Side-chain substitutions in a minibinder against FeoA

The target was the Fe2+ transport system protein FeoA from Alphaproteobacteria.

Target sequence: MCAVSLDEAPDGALGVRAIEAPPEEQLRLSDLGLHVGCRLRVVQRSGAGLLVSINEDARLTLDLDTARRVKVRLLEPAMPALTLSDLVPGDRARILGLGRGAAGYRQRLMSMGLTPGVEFAITRVAPLGDPVEISLRGFAMSLRKAEAALLSVEKLQ

Starting binder sequence: SPRRRRRRGRRVYARIDPLPPSRRGRTLYRLRIYDADAGREPLEDEEVEMTDEEFDELVEELLAQ

The two are predicted to dock like this:
């Protein structure tokens, strides 16, 4: 599969394969988290630029000229199960389980009461997908996107 | 705002990081604006609390540059 320019890349998780720019510009972009090997997703497009997420965290605006010089490849991310991060406001769901993650996330989610069998509703998702606000057992809480991605869920009808 | 006027003749990258905690319906962000053509220090580096609508407006302005 060939690399394409970021301005024409498909939706989904992208891996940066090359940045065709002078070394000085590559250093500036690297300071912002954009370097060969990082993962991107196009969050929003306009006629003048793109908003991307970097490693599912920071957001970065890029003009189209810069985007044309960033070469990316569509990764085939496995989405083996629906996660809380896939839900939208108004959805109701049940926790099926917790995935493996960075040290501390799993323990913290369990201590917050986000355990298998618990039902919840999505009340708000911030524009970057982070944080996600939910209603659980009559109270509200906020989750970071990385935390929400660890929670396997099933939607309720 | 004066910062939006200063940006108009300049190519910039904006890095936006959501910060915890946030109030209901509002999210705190760290907003850093960089000159795309020169330098490695941000032109602007501030924390801004925004509603979802205010965030969408900011992104629209930044992407219109």
């Amino acid at each position: 599969m060939c690399a394409v320019s970021l301005d024409e890349a498909p939706d989904g998780a992208l891996g940066v394969r090359a940045i065709e720019a002078p070394p000085e510009e590559q250093l500036r972009l690297s300071d912002l988290g954009l370097h060969v090997g990082c993962r991107l997703r196009v969050v929003q497009r306009s006629g003048a630029g793109l908003l991307v997420s970097i490693n599912e965290d920071a957001r970065l605006t890029l003009d189209l000229d810069t985007a044309r010089r960033v070469k990316v490849r569509l990764l085939e991310p496995a989405m083996p199960a629906l996660t809380l991060s896939d839900l939208v406001p108004g959805d109701r769901a049940r926790i099926l389980g917790l995935g493996r993650g960075a040290a501390g996330y799993r323990q913290r989610l369990m201590s917050m009461g986000l355990t298998p069998g618990v039902e919840f509703a999505i009340t708000r998702v911030a524009p970057l997908g982070d944080p996600v606000e939910i209603s659980l057992r009559g109270f509200a809480m906020s989750l970071r996107k990385a935390e929400a991605a660890l929670l396997s869920v099933e939607k309720l009808q | 705002s004066p910062r939006r006027r200063r940006r108009r003749g300049r190519r910039v990258y904006a890095r936006i990081d959501p910060l915890p905690p946030s109030r209901r319906g509002r999210t705190l962000y760290r907003l850093r604006i960089y000159d795309a053509d020169a330098g490695r220090e941000p032109l602007e580096d501030e924390e801004v609390e925004m509603t979802d609508e205010e965030f969408d407006e900011l992104v629209e302005e930044l992407l219109a540059q």

All structures and binding outcomes here were predicted by computation, and none was measured in an assay.

The first variant put serine in place of the binder's Ala14 and was computed to be about level with the starting design, which remained the current lead. This first-strand residue kept its backbone pairing with the target's Thr61, while a hydrogen bond replaced alanine's packing against that threonine, apparently an even trade.

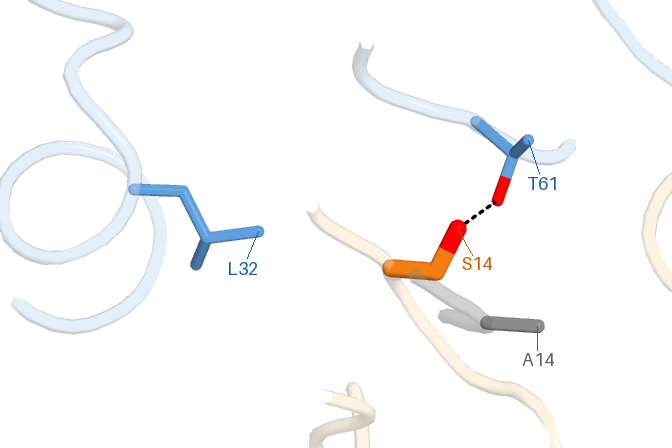
Serine (new, orange) in place of Ala14 (old, gray), with the target's Leu32 and Thr61 in blue. These views use one predicted model apiece and draw its polar contacts as dashes; a bond that most other predictions lack is treated as absent in the text.

With proline in place of Ala36, in a binder loop, the predicted effect was strongly negative. The residue kept its backbone hydrogen bond to the target's Arg28, but the neighboring Asp37 lost its own. Proline restricts the backbone and may have bent the loop unfavorably.

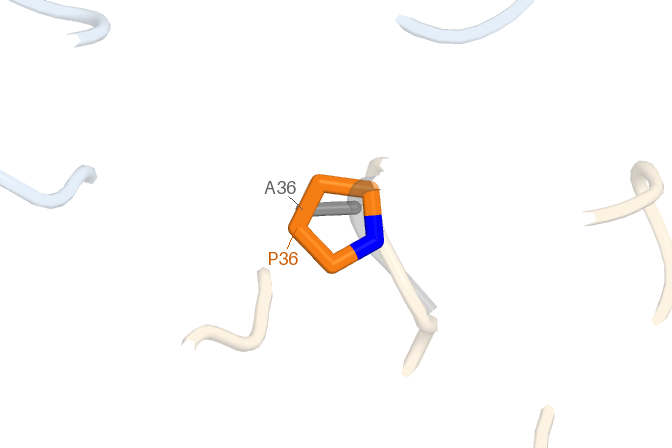
Proline in place of Ala36, with no target residue close enough to draw.

Arginine in place of Pro18, isoleucine in place of Thr27 and aspartate in place of Gly39 together underperformed in silico. The first two, both in strands, had no lasting target contact before or after, and loop position 39 still only grazed the target's Arg28. The binder's Asp37 again lost its bond to that arginine, though no single substitution could be blamed.

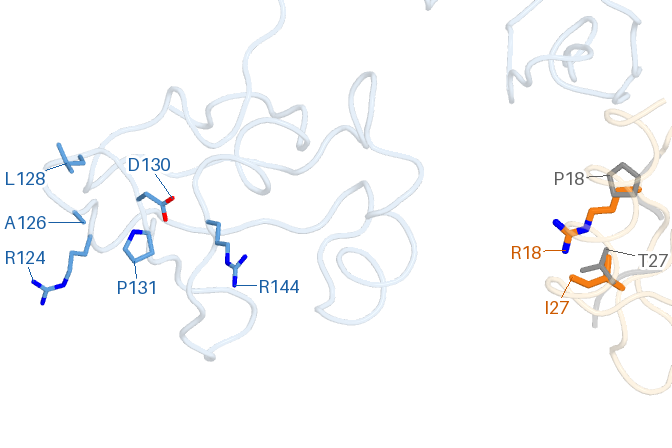
Arginine in place of Pro18 and isoleucine in place of Thr27, with target residues including Arg124, Asp130 and Arg144.

Serine in place of Ala36 gave a poorer predicted binder. The backbone bond to the target's Arg28 survived, while the binder's Arg11 lost a hydrogen bond to the target's Thr66. The contacts did not reveal why so small a change mattered.

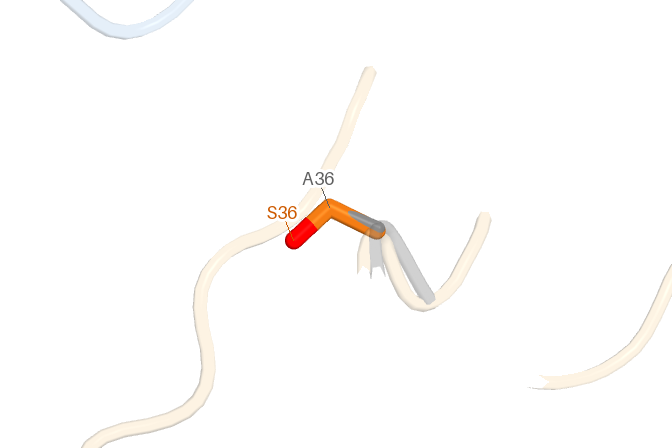
Serine in place of Ala36, with no target residue near enough to appear.

The next variant combined glycine in place of Arg11, phenylalanine in place of Tyr34 and isoleucine in place of Leu63, and came out behind in the prediction. Phenylalanine still rested on the target's Leu32, and isoleucine retained leucine's contacts. Glycine, however, gave up loop position 11's salt bridge to the target's Asp63 and hydrogen bond to Thr66. That was the likeliest cost, although it was not tested alone.

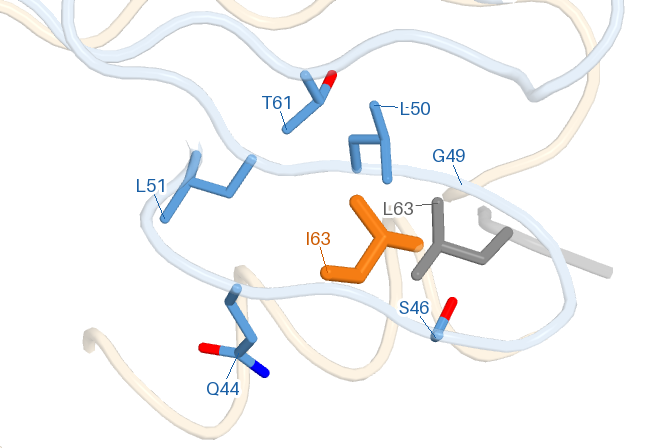
Isoleucine in place of Leu63, with the target's Gln44, Ser46, Gly49, Leu50, Leu51 and Thr61.

Histidine in place of Leu63 was computed to be highly unfavorable, and the complex could not be modelled reliably. From the binder's second helix, leucine had nestled against the target's Gln44, Gly49, Leu50 and Thr61. A flat, polar ring was probably a poor replacement for an aliphatic side chain on this patch.

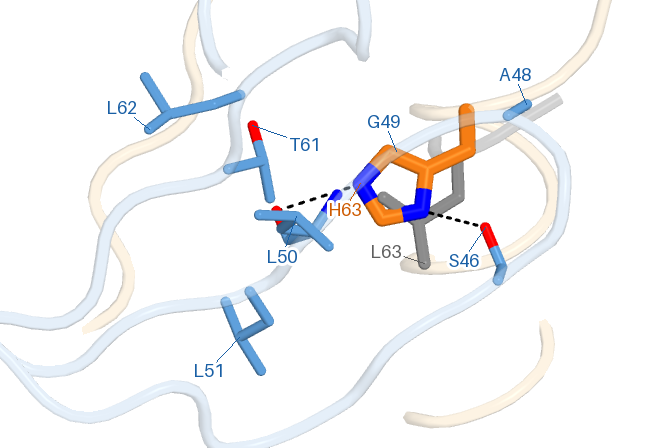
Histidine in place of Leu63, with target residues including Ser46, Gly49, Leu50 and Thr61.

Leucine in place of Ala14 fell far behind in the prediction. It preserved alanine's contacts with the target's Thr61, but the binder's Leu63 no longer packed on that threonine. Since serine had been tolerated, the larger side chain probably crowded the spot where the binder's strand and helix met the target.

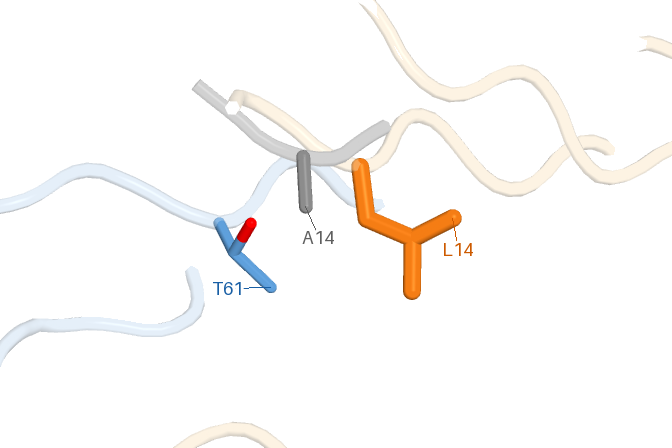
Leucine in place of Ala14, beside the target's Thr61.

Tyrosine in place of Ile16, further along the same strand, made a much poorer predicted binder. It kept the backbone pairing with the target's Arg59 and added packing against it, yet the binder shifted and its Ala14 lost packing on the target's Thr61. The new contact apparently did not compensate for the disturbed fit.

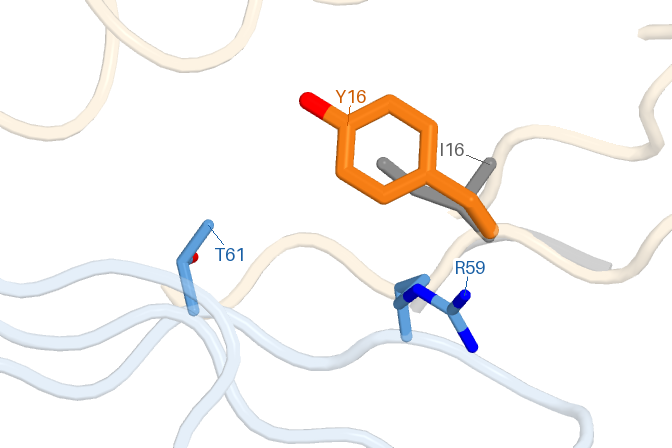
Tyrosine in place of Ile16, with the target's Arg59 and Thr61 and the old binder overlaid on the new pose.

A variant with asparagine in place of Ser22, isoleucine in place of Ala36 and serine in place of Asp37 underperformed in silico. All lay in loops, and position 22 stayed off the target. Positions 36 and 37 both lost their backbone bonds to the target's Arg28, and the binder's Tyr13 lost its hydrogen bond to the target's Glu25. A new salt bridge from the binder's Arg11 to the target's Asp65 seemingly fell short of offsetting this.

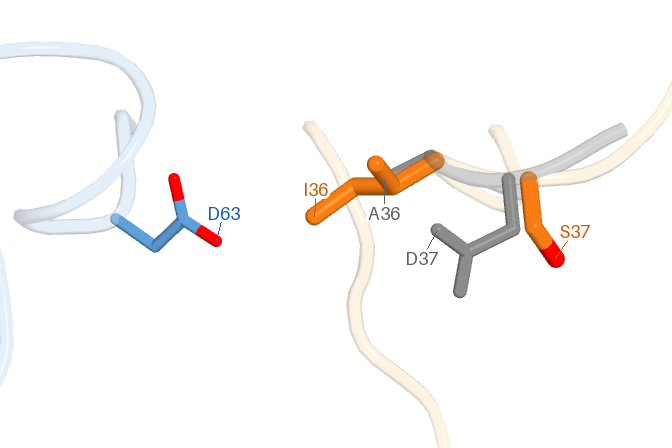
Isoleucine in place of Ala36 and serine in place of Asp37, near the target's Asp63, with the old binder overlaid on the new pose.

Tryptophan in place of Tyr13 outperformed the starting design in silico and became the current lead. From the first strand, tyrosine had packed on the target's Leu29, Leu32, Leu62 and Thr66 and hydrogen-bonded to Glu25 and Thr66. Tryptophan kept that packing, extended it to Glu25 and Arg28, and hydrogen-bonded to Asp63 and Thr66. Its broader ring probably filled this leucine-lined site better while still satisfying the polar rim. The binder's Asp35 and Arg40 also gained contacts with the target's Arg28.

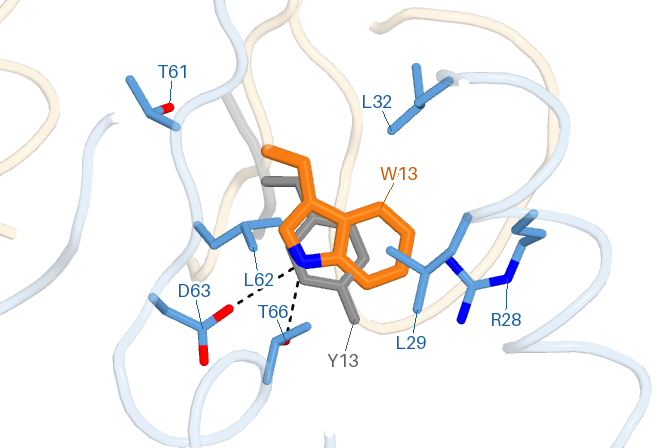
Tryptophan in place of Tyr13, with the target's Arg28, Leu29, Leu32, Thr61, Leu62, Asp63 and Thr66.

Leucine in place of Arg15, phenylalanine in place of Ile16 and glutamate in place of Pro20 together came out ahead in the prediction, and this variant became the current lead. Leucine gave up arginine's hydrogen bond to the backbone of the target's Leu32 but packed on both Leu32 and Leu60, suitably hydrophobic partners. Phenylalanine added packing on the target's Arg59, while loop position 20 stayed clear of the target. The binder's Phe55 exchanged the target's Arg100 for Leu51 and Arg59.

The credit could not be divided among these substitutions. Phenylalanine's acceptance did suggest that ring size alone had not been tyrosine's problem at position 16, where the hydroxyl or the different neighbors may have mattered.

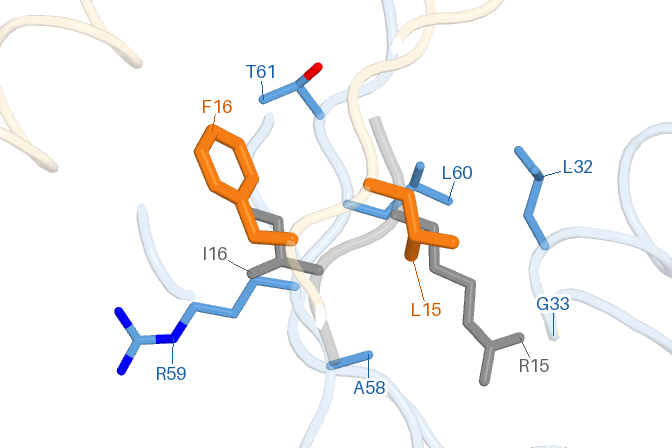
Leucine in place of Arg15 and phenylalanine in place of Ile16, with target residues including Leu32, Arg59 and Leu60.

Asparagine in place of Asp56 made little predicted difference, so the current lead stood. Neither side chain at this position in the second helix held a steady target contact, suggesting that the charge was dispensable, although the binder's Arg11 lost its packing on the target's Asp63.

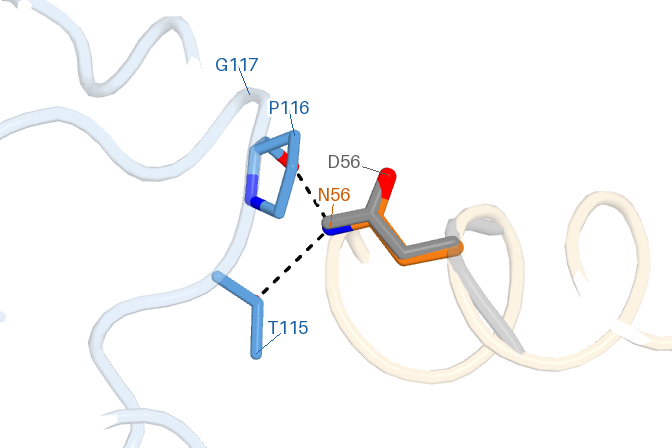
Asparagine in place of Asp56, with the target's Thr115, Pro116 and Gly117 and the old binder overlaid on the new pose.

With asparagine in place of Asp17, the computed effect was neutral, and the substitution was not kept. Both versions of this first-strand residue merely brushed the target's Ala58. A salt bridge appeared between the binder's Asp56 and the target's Arg100, with no evident benefit.

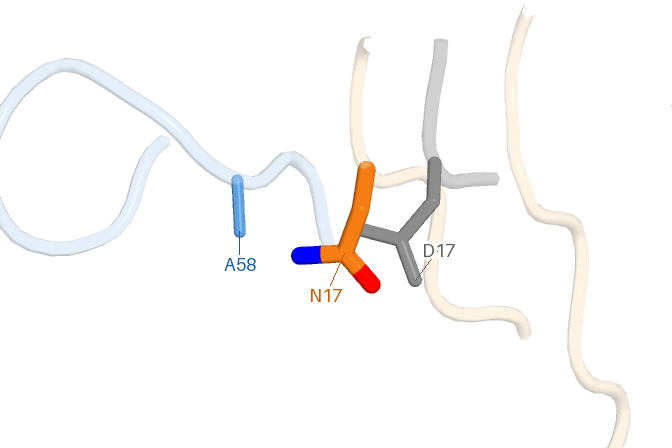
Asparagine in place of Asp17, beside the target's Ala58.

Isoleucine in place of Ala36, phenylalanine in place of Ala64 and tyrosine in place of Gln65 were jointly computed to be unfavorable. At the binder's tail, phenylalanine gained packing on the target's Ser46, while tyrosine lost glutamine's contact with Ala48. Isoleucine kept the backbone bond to the target's Arg28 and pressed against Asp63. It may have displaced the binder's Arg11, which lost its packing on that aspartate and its hydrogen bond to the target's Thr66.

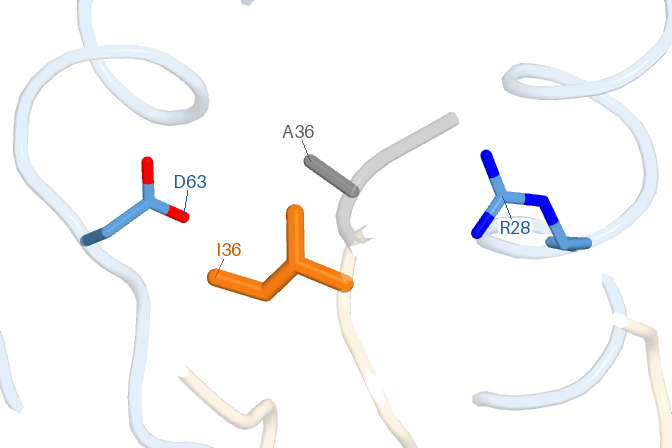
Isoleucine in place of Ala36, with the target's Arg28 and Asp63.

Valine in place of Arg23, serine in place of Leu62 and arginine in place of Leu63 underperformed badly in silico. Loop position 23 never engaged the target, and serine lost only a glancing contact with the target's Thr61. Arginine at 63 packed on the target's Ser46 alone, abandoning Gly49, Leu50 and Thr61. As with histidine, losing leucine's fit was a plausible cause, though not isolated here.

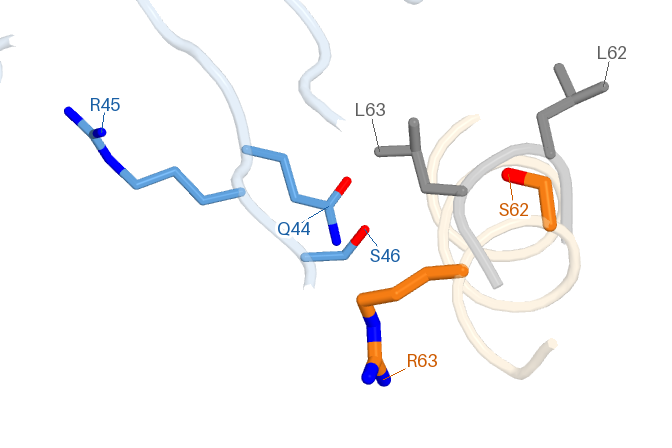
Arginine in place of Leu63 and serine in place of Leu62, with the target's Gln44, Arg45 and Ser46 and the old binder overlaid on the new pose.

For glutamate in place of Tyr34, glutamate in place of Asp35 and arginine in place of Leu63, the predicted effect was severely negative, and no dependable binding arrangement emerged. In the second strand, Tyr34 had covered the target's Leu32 and Asp35 had bonded through its backbone to Arg28. Putting charges at both 34 and 63 probably undermined separate hydrophobic contacts at once.

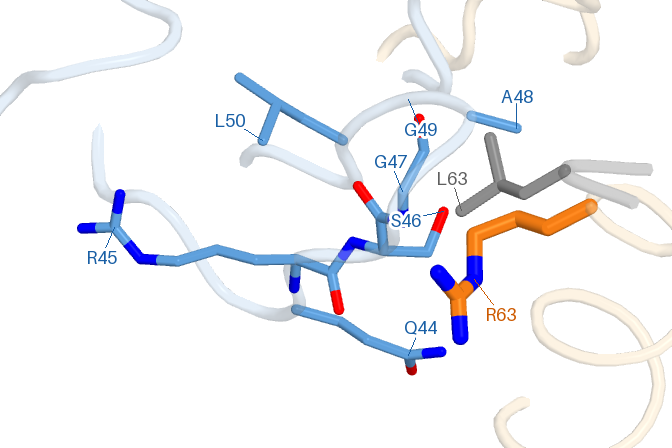
Arginine in place of Leu63, with the target's Gln44 through Leu50 and the variant overlaid on the earlier design's pose.

Alanine in place of Glu60 performed much like the current lead in silico and was not adopted. This glutamate in the second helix had scarcely reached the target's Gln44, so shortening it presumably sacrificed little.

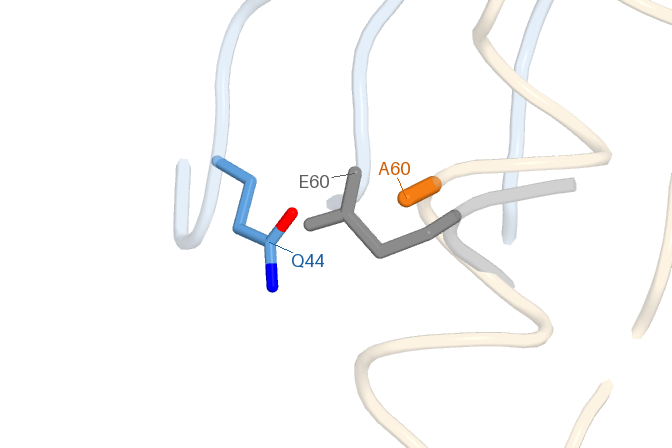
Alanine in place of Glu60, near the target's Gln44.

Glutamate in place of Ala36 came out behind in the prediction. Despite its opposite charge, it formed no salt bridge with the target's Arg28, and the backbone bond was lost. The binder's Arg11 also lost its bonds to the target's Asp63 and Thr66, perhaps because the new acid sat too near that aspartate.

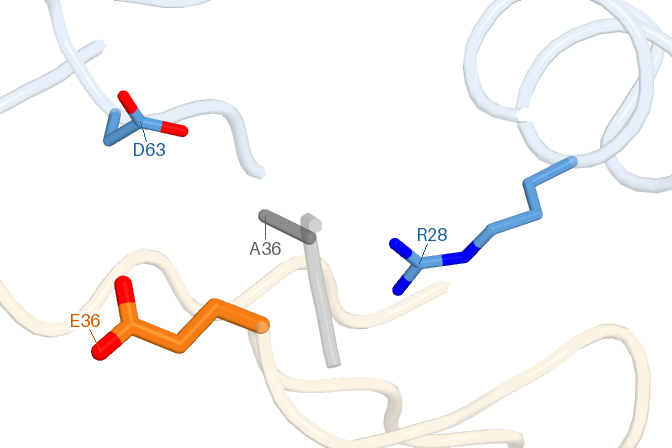
Glutamate in place of Ala36, with the target's Arg28 and Asp63.

The best design overall carried Trp13, Leu15, Phe16 and Glu20. It was a far better predicted binder than the starting design, and its interface was modelled with confidence.

Final binder sequence: SPRRRRRRGRRVWALFDPLEPSRRGRTLYRLRIYDADAGREPLEDEEVEMTDEEFDELVEELLAQ

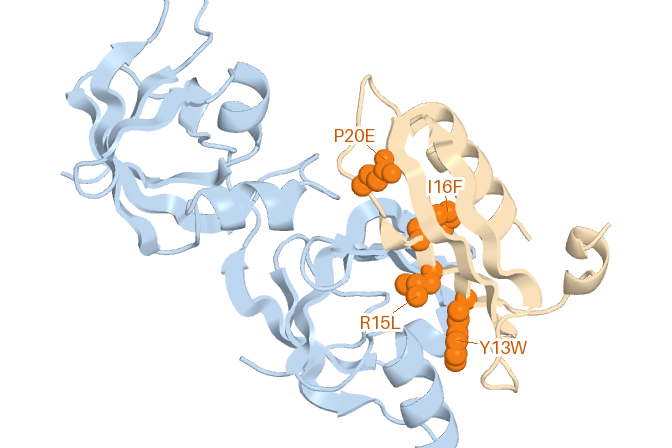
The final complex, with the target pale blue, the binder pale orange and the side chains that differ from the start as orange spheres.

The predictions favored a binder strand paired with the target's Arg59 and Thr61, with tryptophan at 13 against the target's Leu29, Leu32 and Leu62. Position 14 needed to stay small, as alanine or serine. Leucine at 15 and phenylalanine at 16 were favored as part of a combination, whereas tyrosine alone at 16 was strongly disfavored.

Around that strand, the predictions favored keeping Arg11 by the target's Asp63 and Thr66, an aromatic ring at 34 on the target's Leu32, and a binder backbone from 35 to 39 able to bond with the target's Arg28. Alanine was preferred at 36, since every variant that replaced it came out behind. In the helix, Phe55 and Val59 covered the target's Leu51, and the predictions favored leucine at 63, where histidine and arginine were best avoided. Removing peripheral negative charges at binder positions 17, 56 or 60 offered no predicted gain.